# Designing a nanobody against a Bacteroidaceae pyrophosphokinase

The target was 2-amino-4-hydroxy-6-hydroxymethyldihydropteridine pyrophosphokinase from Bacteroidaceae, an enzyme of folate biosynthesis. The binding site was a mostly helical surface, with hydrophobic side chains set among charged ones, together with several loop residues.

Target sequence: MKTKHRCIICLGSNTESEHHMNWAEEILSDLFPKMRWGEIVETAPEGTETTTSYLNRAAVVETDMGFEDIKILFKDIERKCGRTPEGKQKGIIPLDIDLLVFDMEVIKPADMEKNYVKQALNTLSEQADYTSFTYPSRV

Starting nanobody: QLQLVESGGGLVQAGGSLRLSCTASGSADFEGWFRQGPGKEREFVAVIFTDTGRTYYVDSVKGRFTISRDNAKNTLYLQMNSLKSEDTAVYYCAANRIGRTARWYWGKGTRVTVSS

A model of the two together, with the target as the first chain:
């Protein structure tokens, strides 16, 4: 049966970042027409080797696409935007699309604690929705 | 400028099959099929990345639909099997070129009606 999933994602970019954020918004909004976008936030780079400031943006996505396929699709979109392993090692991130929450389950609990993630999430109009997430159990 | 022309839509009984075609006037970096059902928003159906051939599908069509490409003819296909009434929609071919624009190029659509 068809299953509708609700996801929270966070985009990031530190090179040509206004262009890449706009590019990503258009591509993702066409692939996932039921999206709610937060505001673009400018955040300080984490670490000493990064280039200029980051832009980040959160969004809520509703989709019939399954978890593994959406994860891999995001990696292919990042690659098409120019992300390479060599660039990443140099701190060059044209586009990063992180899947943070899938069906109210937190996928990356450590990422949810990062300041830039919290700033991006705070711009979502339905903040209460993301504070009710289920975290994975610890052993 | 990329022009996309779809064909192959029509009326089919549930359980039947159709093959949609989309002829492109040039190459693109990734190509796909989207659909808009009655009273619904346009939704993603399938995409293919032309350099790797990797494909992605919305869950509701996995195992029933197959996206493929004939590079020599610059033609994108969607083979639709085991059709359901829920598959009734206008199907759009779309393509994206990496570079100056961030927008998909769209065809005009081809209607698929699945009768029960």
């Amino acid at each position: 049966m068809k299953t509708k999933h609700r996801c929270i994602i966070c985009l990031g970019s530190n090179t040509e970042s206004e262009h890449h954020m706009n590019w990503a918004e258009e591509i993702l909004s066409d692939l996932f027409p039921k999206m709610r976008w937060g505001e673009i936030v400018e955040t300080a780079p984490e670490g000493t080797e990064t280039t200029t400031s980051y832009l980040n943006r959160a969004a809520v996505v509703e989709t019939d696409m399954g978890f593994e396929d959406i994860k891999i699709l995001f990696k292919d979109i990042e690659r098409k935007c120019g992300r390479t392993p060599e660039g990443k090692q140099k701190g060059i991130i044209p586009l990063d699309i992180d899947l943070l929450v899938f069906d109210m389950e937190v996928i990356k609990p450590a990422d949810m604690e990062k300041n830039y993630v919290k700033q991006a999430l705070n711009t979502l109009s339905e903040q209460a929705d993301y504070t009710s997430f289920t975290y994975p159990s610890r052993v | 400028q990329l022009q996309l022309v779809e064909s192959g839509g029509g009326l089919v009984q549930a359980g039947g099959s159709l093959r949609l075609s989309c002829t492109a006037s040039g190459s693109a970096d990734f190509e796909g099929w989207f659909r808009q059902g009655p009273g619904k928003e346009r939704e993603f159906v399938a995409v293919i990345f032309t350099d790797t051939g990797r494909t992605y599908y919305v869950d509701s069509v996995k195992g029933r639909f197959t996206i493929s490409r004939d590079n020599a003819k610059n033609t994108l296909y969607l083979q639709m099997n085991s059709l359901k009434s829920e598959d009734t929609a206008v199907y759009y071919c779309a393509a994206n070129r990496i570079g100056r624009t961030a927008r998909w190029y769209w065809g005009k659509g081809t209607r698929v009606t699945v009768s029960s």

Residues are numbered sequentially along each chain, not by an antibody scheme. All structures and binding effects were computed rather than measured, and may be mistaken.

In the starting model, aromatic residues of the 116-residue nanobody rested on target Ile27, Leu31, Met65 and Leu73, while its aspartates paired with target Arg79 and Lys80. Each candidate was made from the current lead and compared with it.

## The binding loops and the helix bearing target Trp23

The first candidate combined F30M, R54S and R100E, and predicted affinity rose. Binder Met30 lay against target Ile27, as the phenylalanine had. Serine at position 54 gave up the arginine's salt bridge to target Asp76, and glutamate at position 100 lost a glancing contact with target His19. Elsewhere, binder Asn96 gained a hydrogen bond to target Trp23, and binder Glu43 no longer sat near the like charge of target Asp64. No single substitution could be credited, and all three were carried forward.

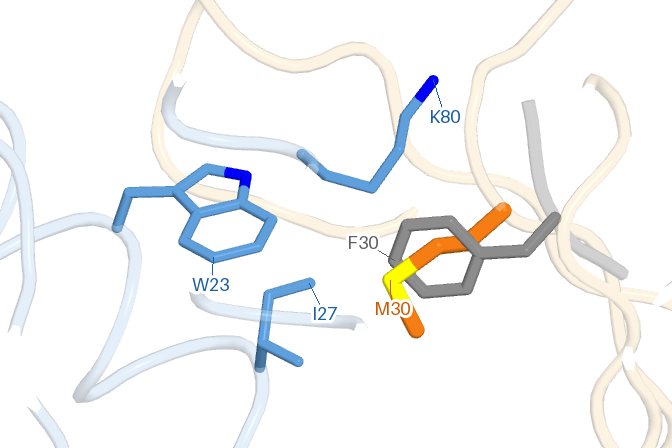
F30M beside target Trp23, Ile27 and Lys80, with the old side chain in gray, the new one in orange and target residues in blue. Throughout, dashed lines are the polar contacts of just the one model drawn; the text counts only contacts that most of the models share.

With G99S, in the third binding loop (CDR3), computed binding went up. The glycine had only brushed target His19, and the serine made no lasting contact, so the contacts did not explain the gain. Serine allows fewer backbone conformations than glycine and may have steadied the loop. This candidate became the current lead.

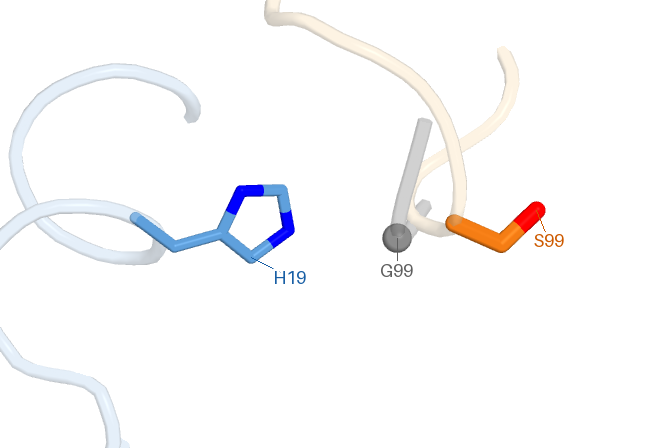
G99S near target His19.

The A102Y candidate was predicted to bind worse. The tyrosine kept the alanine's contacts with target Trp23 and Glu26 and also reached Asn22. Binder Trp104 gained a hydrogen bond to target Asp30, but binder Trp106 lost its packing on that residue. The large ring may have disturbed the fit of the loop, and alanine was retained.

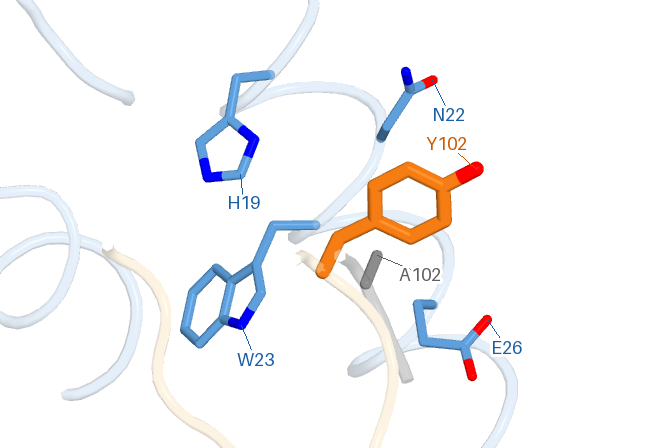
A102Y among target His19, Asn22, Trp23 and Glu26.

## The CDR2 region and the helix bearing target Asp76

Predicted binding was weaker with Y56L. Binder Tyr56 had lain across target Ile72, Leu73 and Asp76, hydrogen bonding to the aspartate, whereas leucine touched only Met65 and Leu73. A new hydrogen bond from binder Ser54 to target Asp76 evidently did not compensate. The position seemed to need the tyrosine's reach and polar tip, and the substitution was dropped.

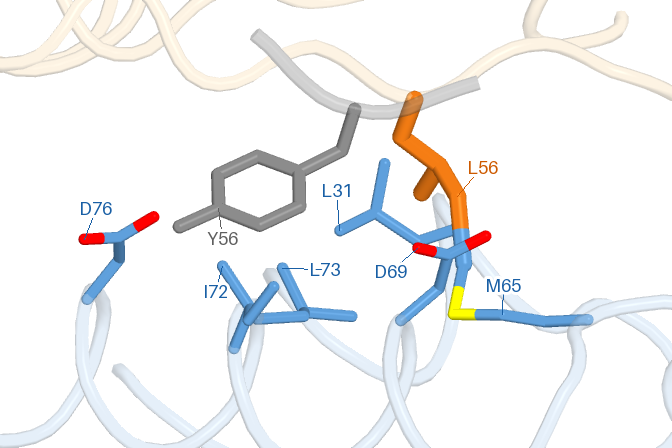
Y56L with target Met65, Ile72, Leu73 and Asp76.

The next candidate carried T52Y, and computed binding went down. The threonine had hardly reached target Arg79, while the tyrosine packed against it. Binder Trp106, however, lost its contact with target Asp30, as it had with A102Y and Y56L. The local contacts offered no clear cause, and Thr52 stayed.

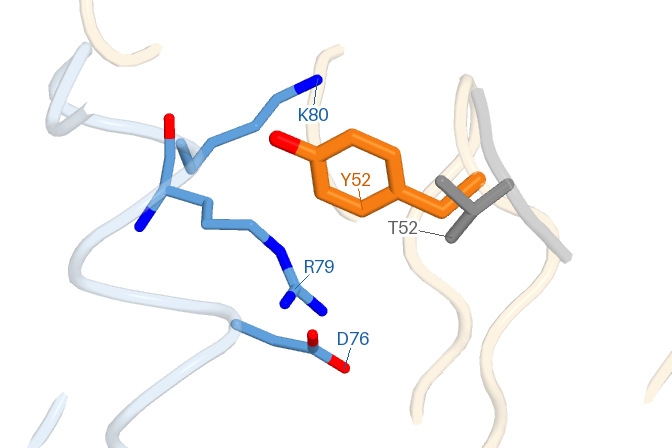
T52Y beside target Asp76, Arg79 and Lys80.

## Around target Asp30 and Lys80

With W104V, predicted affinity fell sharply. The binder's tryptophan had covered target Ile27 and Asp30. Valine lost both contacts and instead met target Glu26, through packing and a backbone hydrogen bond. A small branched side chain probably could not replace the broad indole surface, so the current lead kept Trp104.

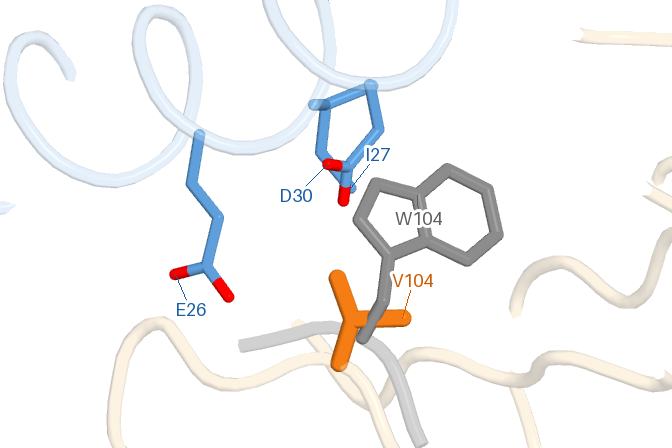
W104V next to target Glu26, Ile27 and Asp30.

The D29N candidate was predicted to bind far worse and was set aside. Asparagine still rested against target Lys80, but the salt bridge made by binder Asp29 was gone. Because aspartate and asparagine are nearly the same size and shape, the comparison pointed to negative charge as the property that mattered.

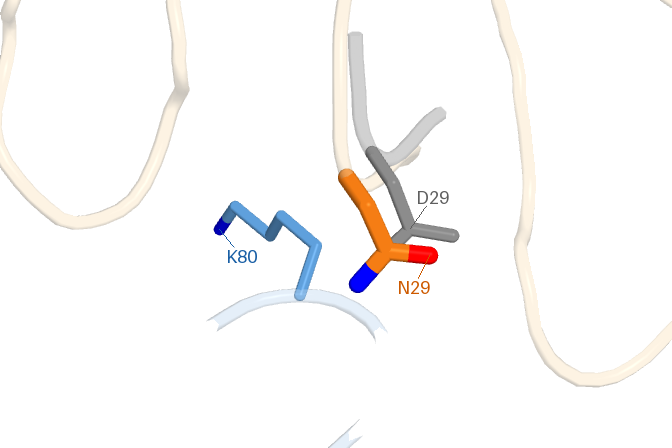
D29N facing target Lys80.

## The hydrophobic faces of the helices

Computed binding went down with Y56I. Like leucine, isoleucine touched target Met65 and Leu73 but lost Ile72 and Asp76, and binder Ser54 again took up a hydrogen bond to the aspartate. Binder Phe34, Ala102 and Trp106 also lost some packing. The two aliphatic variants together suggested that hydrophobicity alone was insufficient here, and Tyr56 remained.

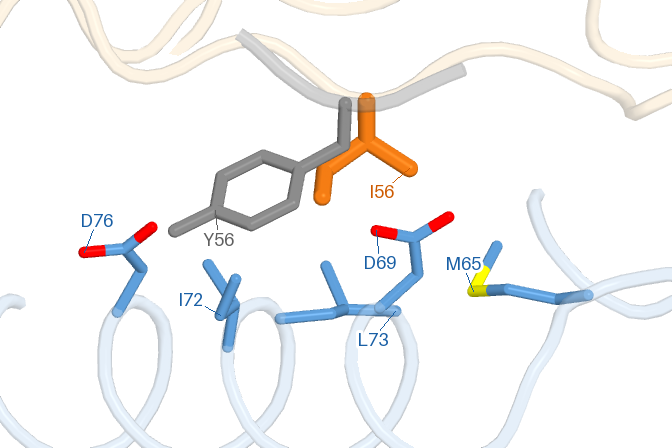
Y56I with target Met65, Asp69, Ile72, Leu73 and Asp76.

With N96L, predicted binding was stronger. The asparagine had hydrogen bonded to target Trp23 and touched Ile27; leucine kept only the Ile27 contact. A nonpolar side chain plausibly suited that neighbor better, since burying an amide carries a desolvation cost. More distant shifts may also have mattered: binder Glu43 gained a salt bridge to target Lys4, binder Asp59 drew near target Lys2 and the like-charged Asp64, and binder Trp104 stopped packing on Ile27. This candidate became the current lead.

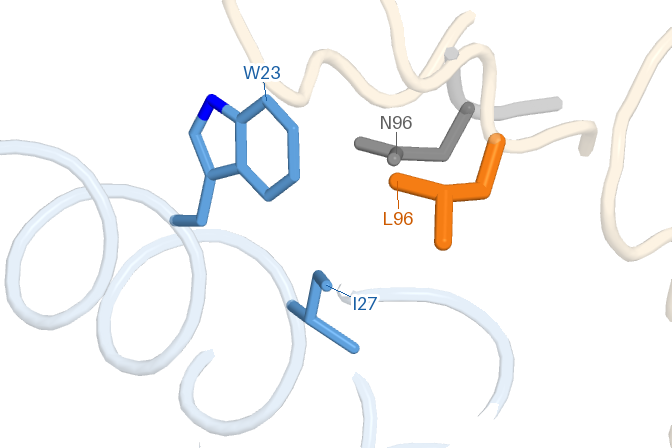
N96L beside target Trp23 and Ile27.

## CDR2 and CDR3 across the site

F49L, A102T and R103G were introduced together, and predicted affinity fell steeply. Binder Phe49 had spanned target Leu73, Asp76 and Lys80, but leucine no longer reached Leu73. Binder Ala102 had fitted against target Trp23, Glu26 and Ile27, whereas threonine merely grazed Glu26. Position 103 made only marginal contact before and after. Lost packing in both regions was a likely cause, although the effects could not be separated. None of the three was kept.

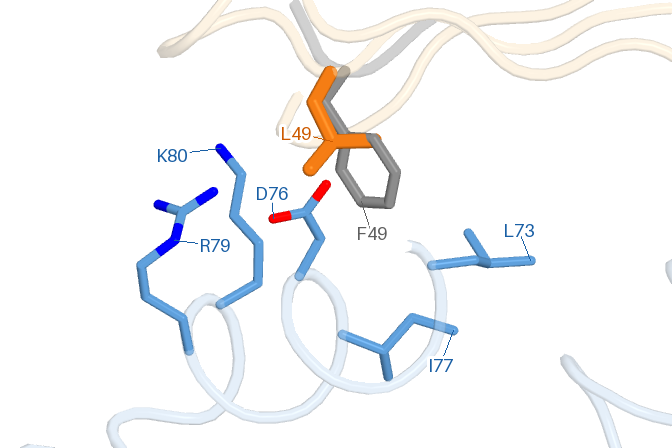
F49L among target Leu73, Asp76, Ile77, Arg79 and Lys80.

T101F left computed binding about the same. Threonine and phenylalanine both only skimmed target Trp23, so the added ring found no substantial packing, and the current lead stood.

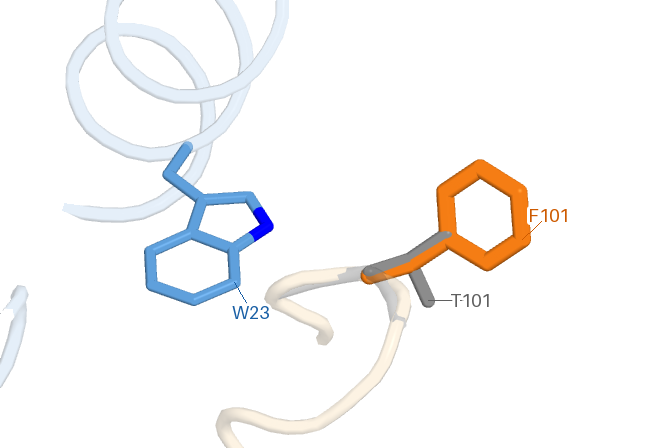
T101F near target Trp23.

A candidate combining F49R, D51Q and S99G was predicted to bind much worse. It could not be placed reliably on the target, so its contacts were unknown. The substitutions put a positive charge where binder Phe49 had met target Leu73 and Lys80, neutralized the aspartate that bridged target Arg79 and Lys80, and reversed the earlier G99S. Any of these could have contributed, and all were discarded.

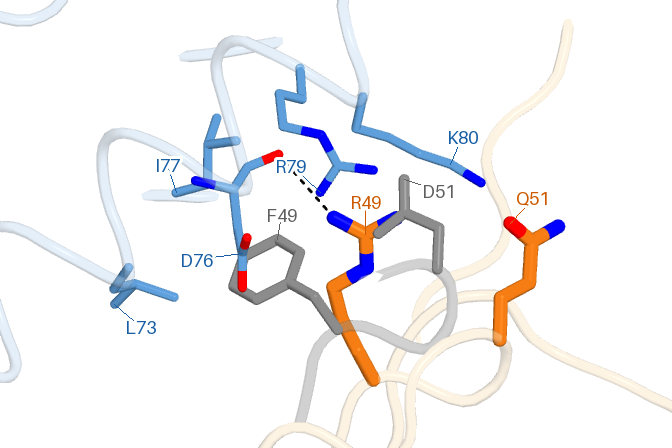
F49R and D51Q with target Leu73, Asp76, Ile77, Arg79 and Lys80.

With D51W alone, predicted binding was far weaker, and again no dependable binding arrangement emerged. Binder Asp51 had formed salt bridges with target Arg79 and Lys80, which tryptophan cannot do. Lost charge, added bulk or both may have been responsible, and the aspartate was retained.

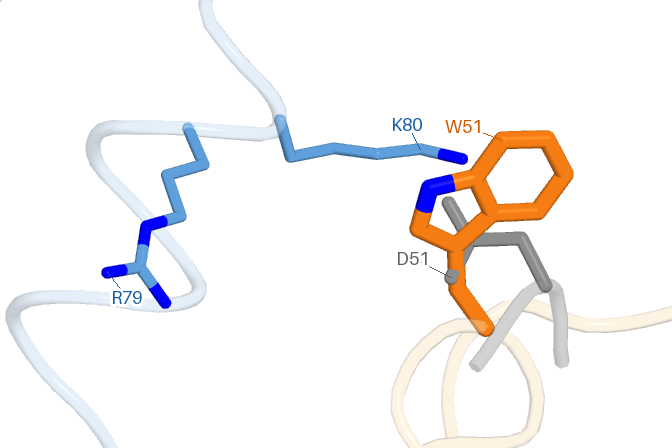
D51W beside target Arg79 and Lys80.

## The CDR3 tip and the CDR2 aromatics

Predicted affinity was essentially unchanged by T101M. The flexible methionine made only the faint contact with target Trp23 that threonine had made, and it was not adopted.

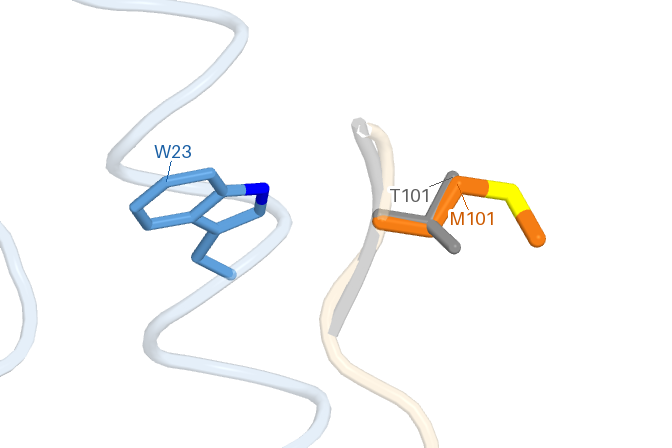
T101M near target Trp23.

The T101L candidate was predicted to bind about as well as the current lead, which stayed in place. Leucine, too, scarcely met target Trp23. Three hydrophobic replacements without effect suggested that binder position 101 lay at the margin of the interface.

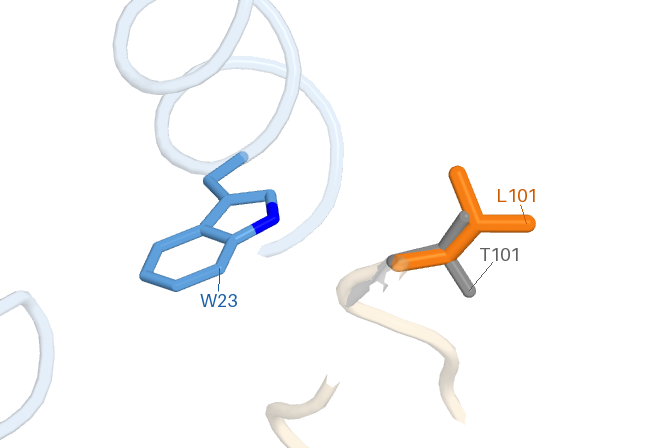
T101L near target Trp23.

When F49V, Y56N and T101G were combined, computed binding went down greatly. The modelled nanobody left its former position: Val49 touched target Arg6, Asn56 hydrogen bonded to target His5 and the backbone of Lys4, and Gly101 brushed target Leu121 and Asn122. Removing both aromatic rings from the surface around target Leu73 and Asp76 probably cost the binder an anchor, though the glycine's part was not isolated. The candidate was rejected.

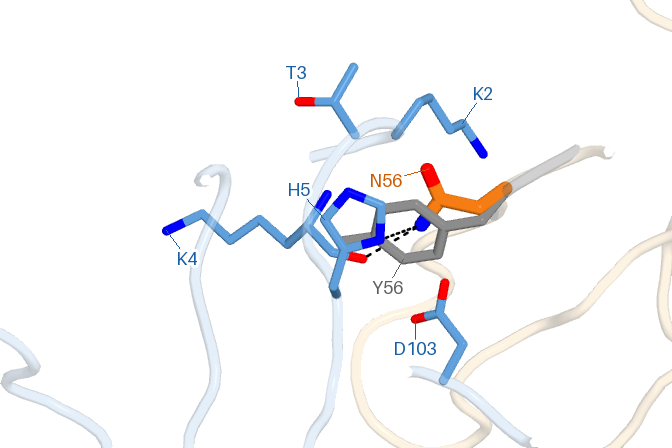
Y56N, with the old binder laid onto the new pose, near target Lys2, Thr3, Lys4, His5 and Asp103.

## The interface as a whole

The best design was the N96L candidate, which also carried F30M, R54S, G99S and R100E. It was predicted to bind far better than the starting nanobody, and its interface was modelled with confidence.

Final sequence: QLQLVESGGGLVQAGGSLRLSCTASGSADMEGWFRQGPGKEREFVAVIFTDTGSTYYVDSVKGRFTISRDNAKNTLYLQMNSLKSEDTAVYYCAALRISETARWYWGKGTRVTVSS

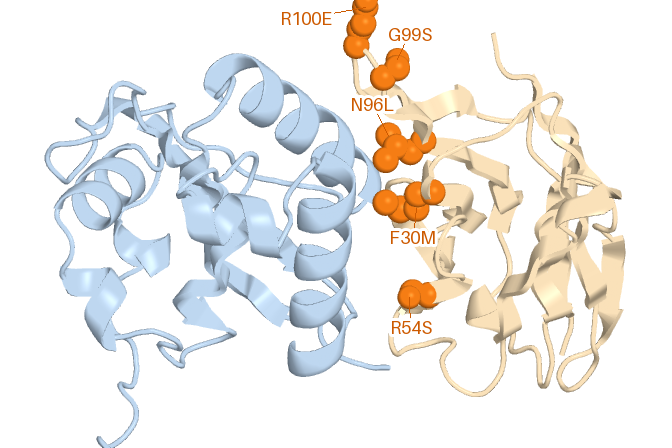
The final complex, with the target in pale blue, the binder in pale orange and side chains that differ from the start as orange spheres.

The predictions favored a binder with acidic side chains at positions 29 and 51, facing target Lys80 and Arg79, and aromatic ones along the helices: Phe49 and the hydrogen-bonding Tyr56 over target Leu73 and Asp76, and Trp104 beside target Asp30. In CDR3 they favored leucine at 96 against target Ile27, serine over glycine at 99 and a small alanine at 102, while position 101 tolerated larger hydrophobic residues without benefit. Binder Phe34, Phe44, Glu43, Asp59 and Lys62 added framework contacts, but were never varied.

The predictions disfavored removing either acidic charge, replacing the central aromatics with smaller side chains, and placing a bulky tyrosine at position 52 or 102, even where it made additional local contact.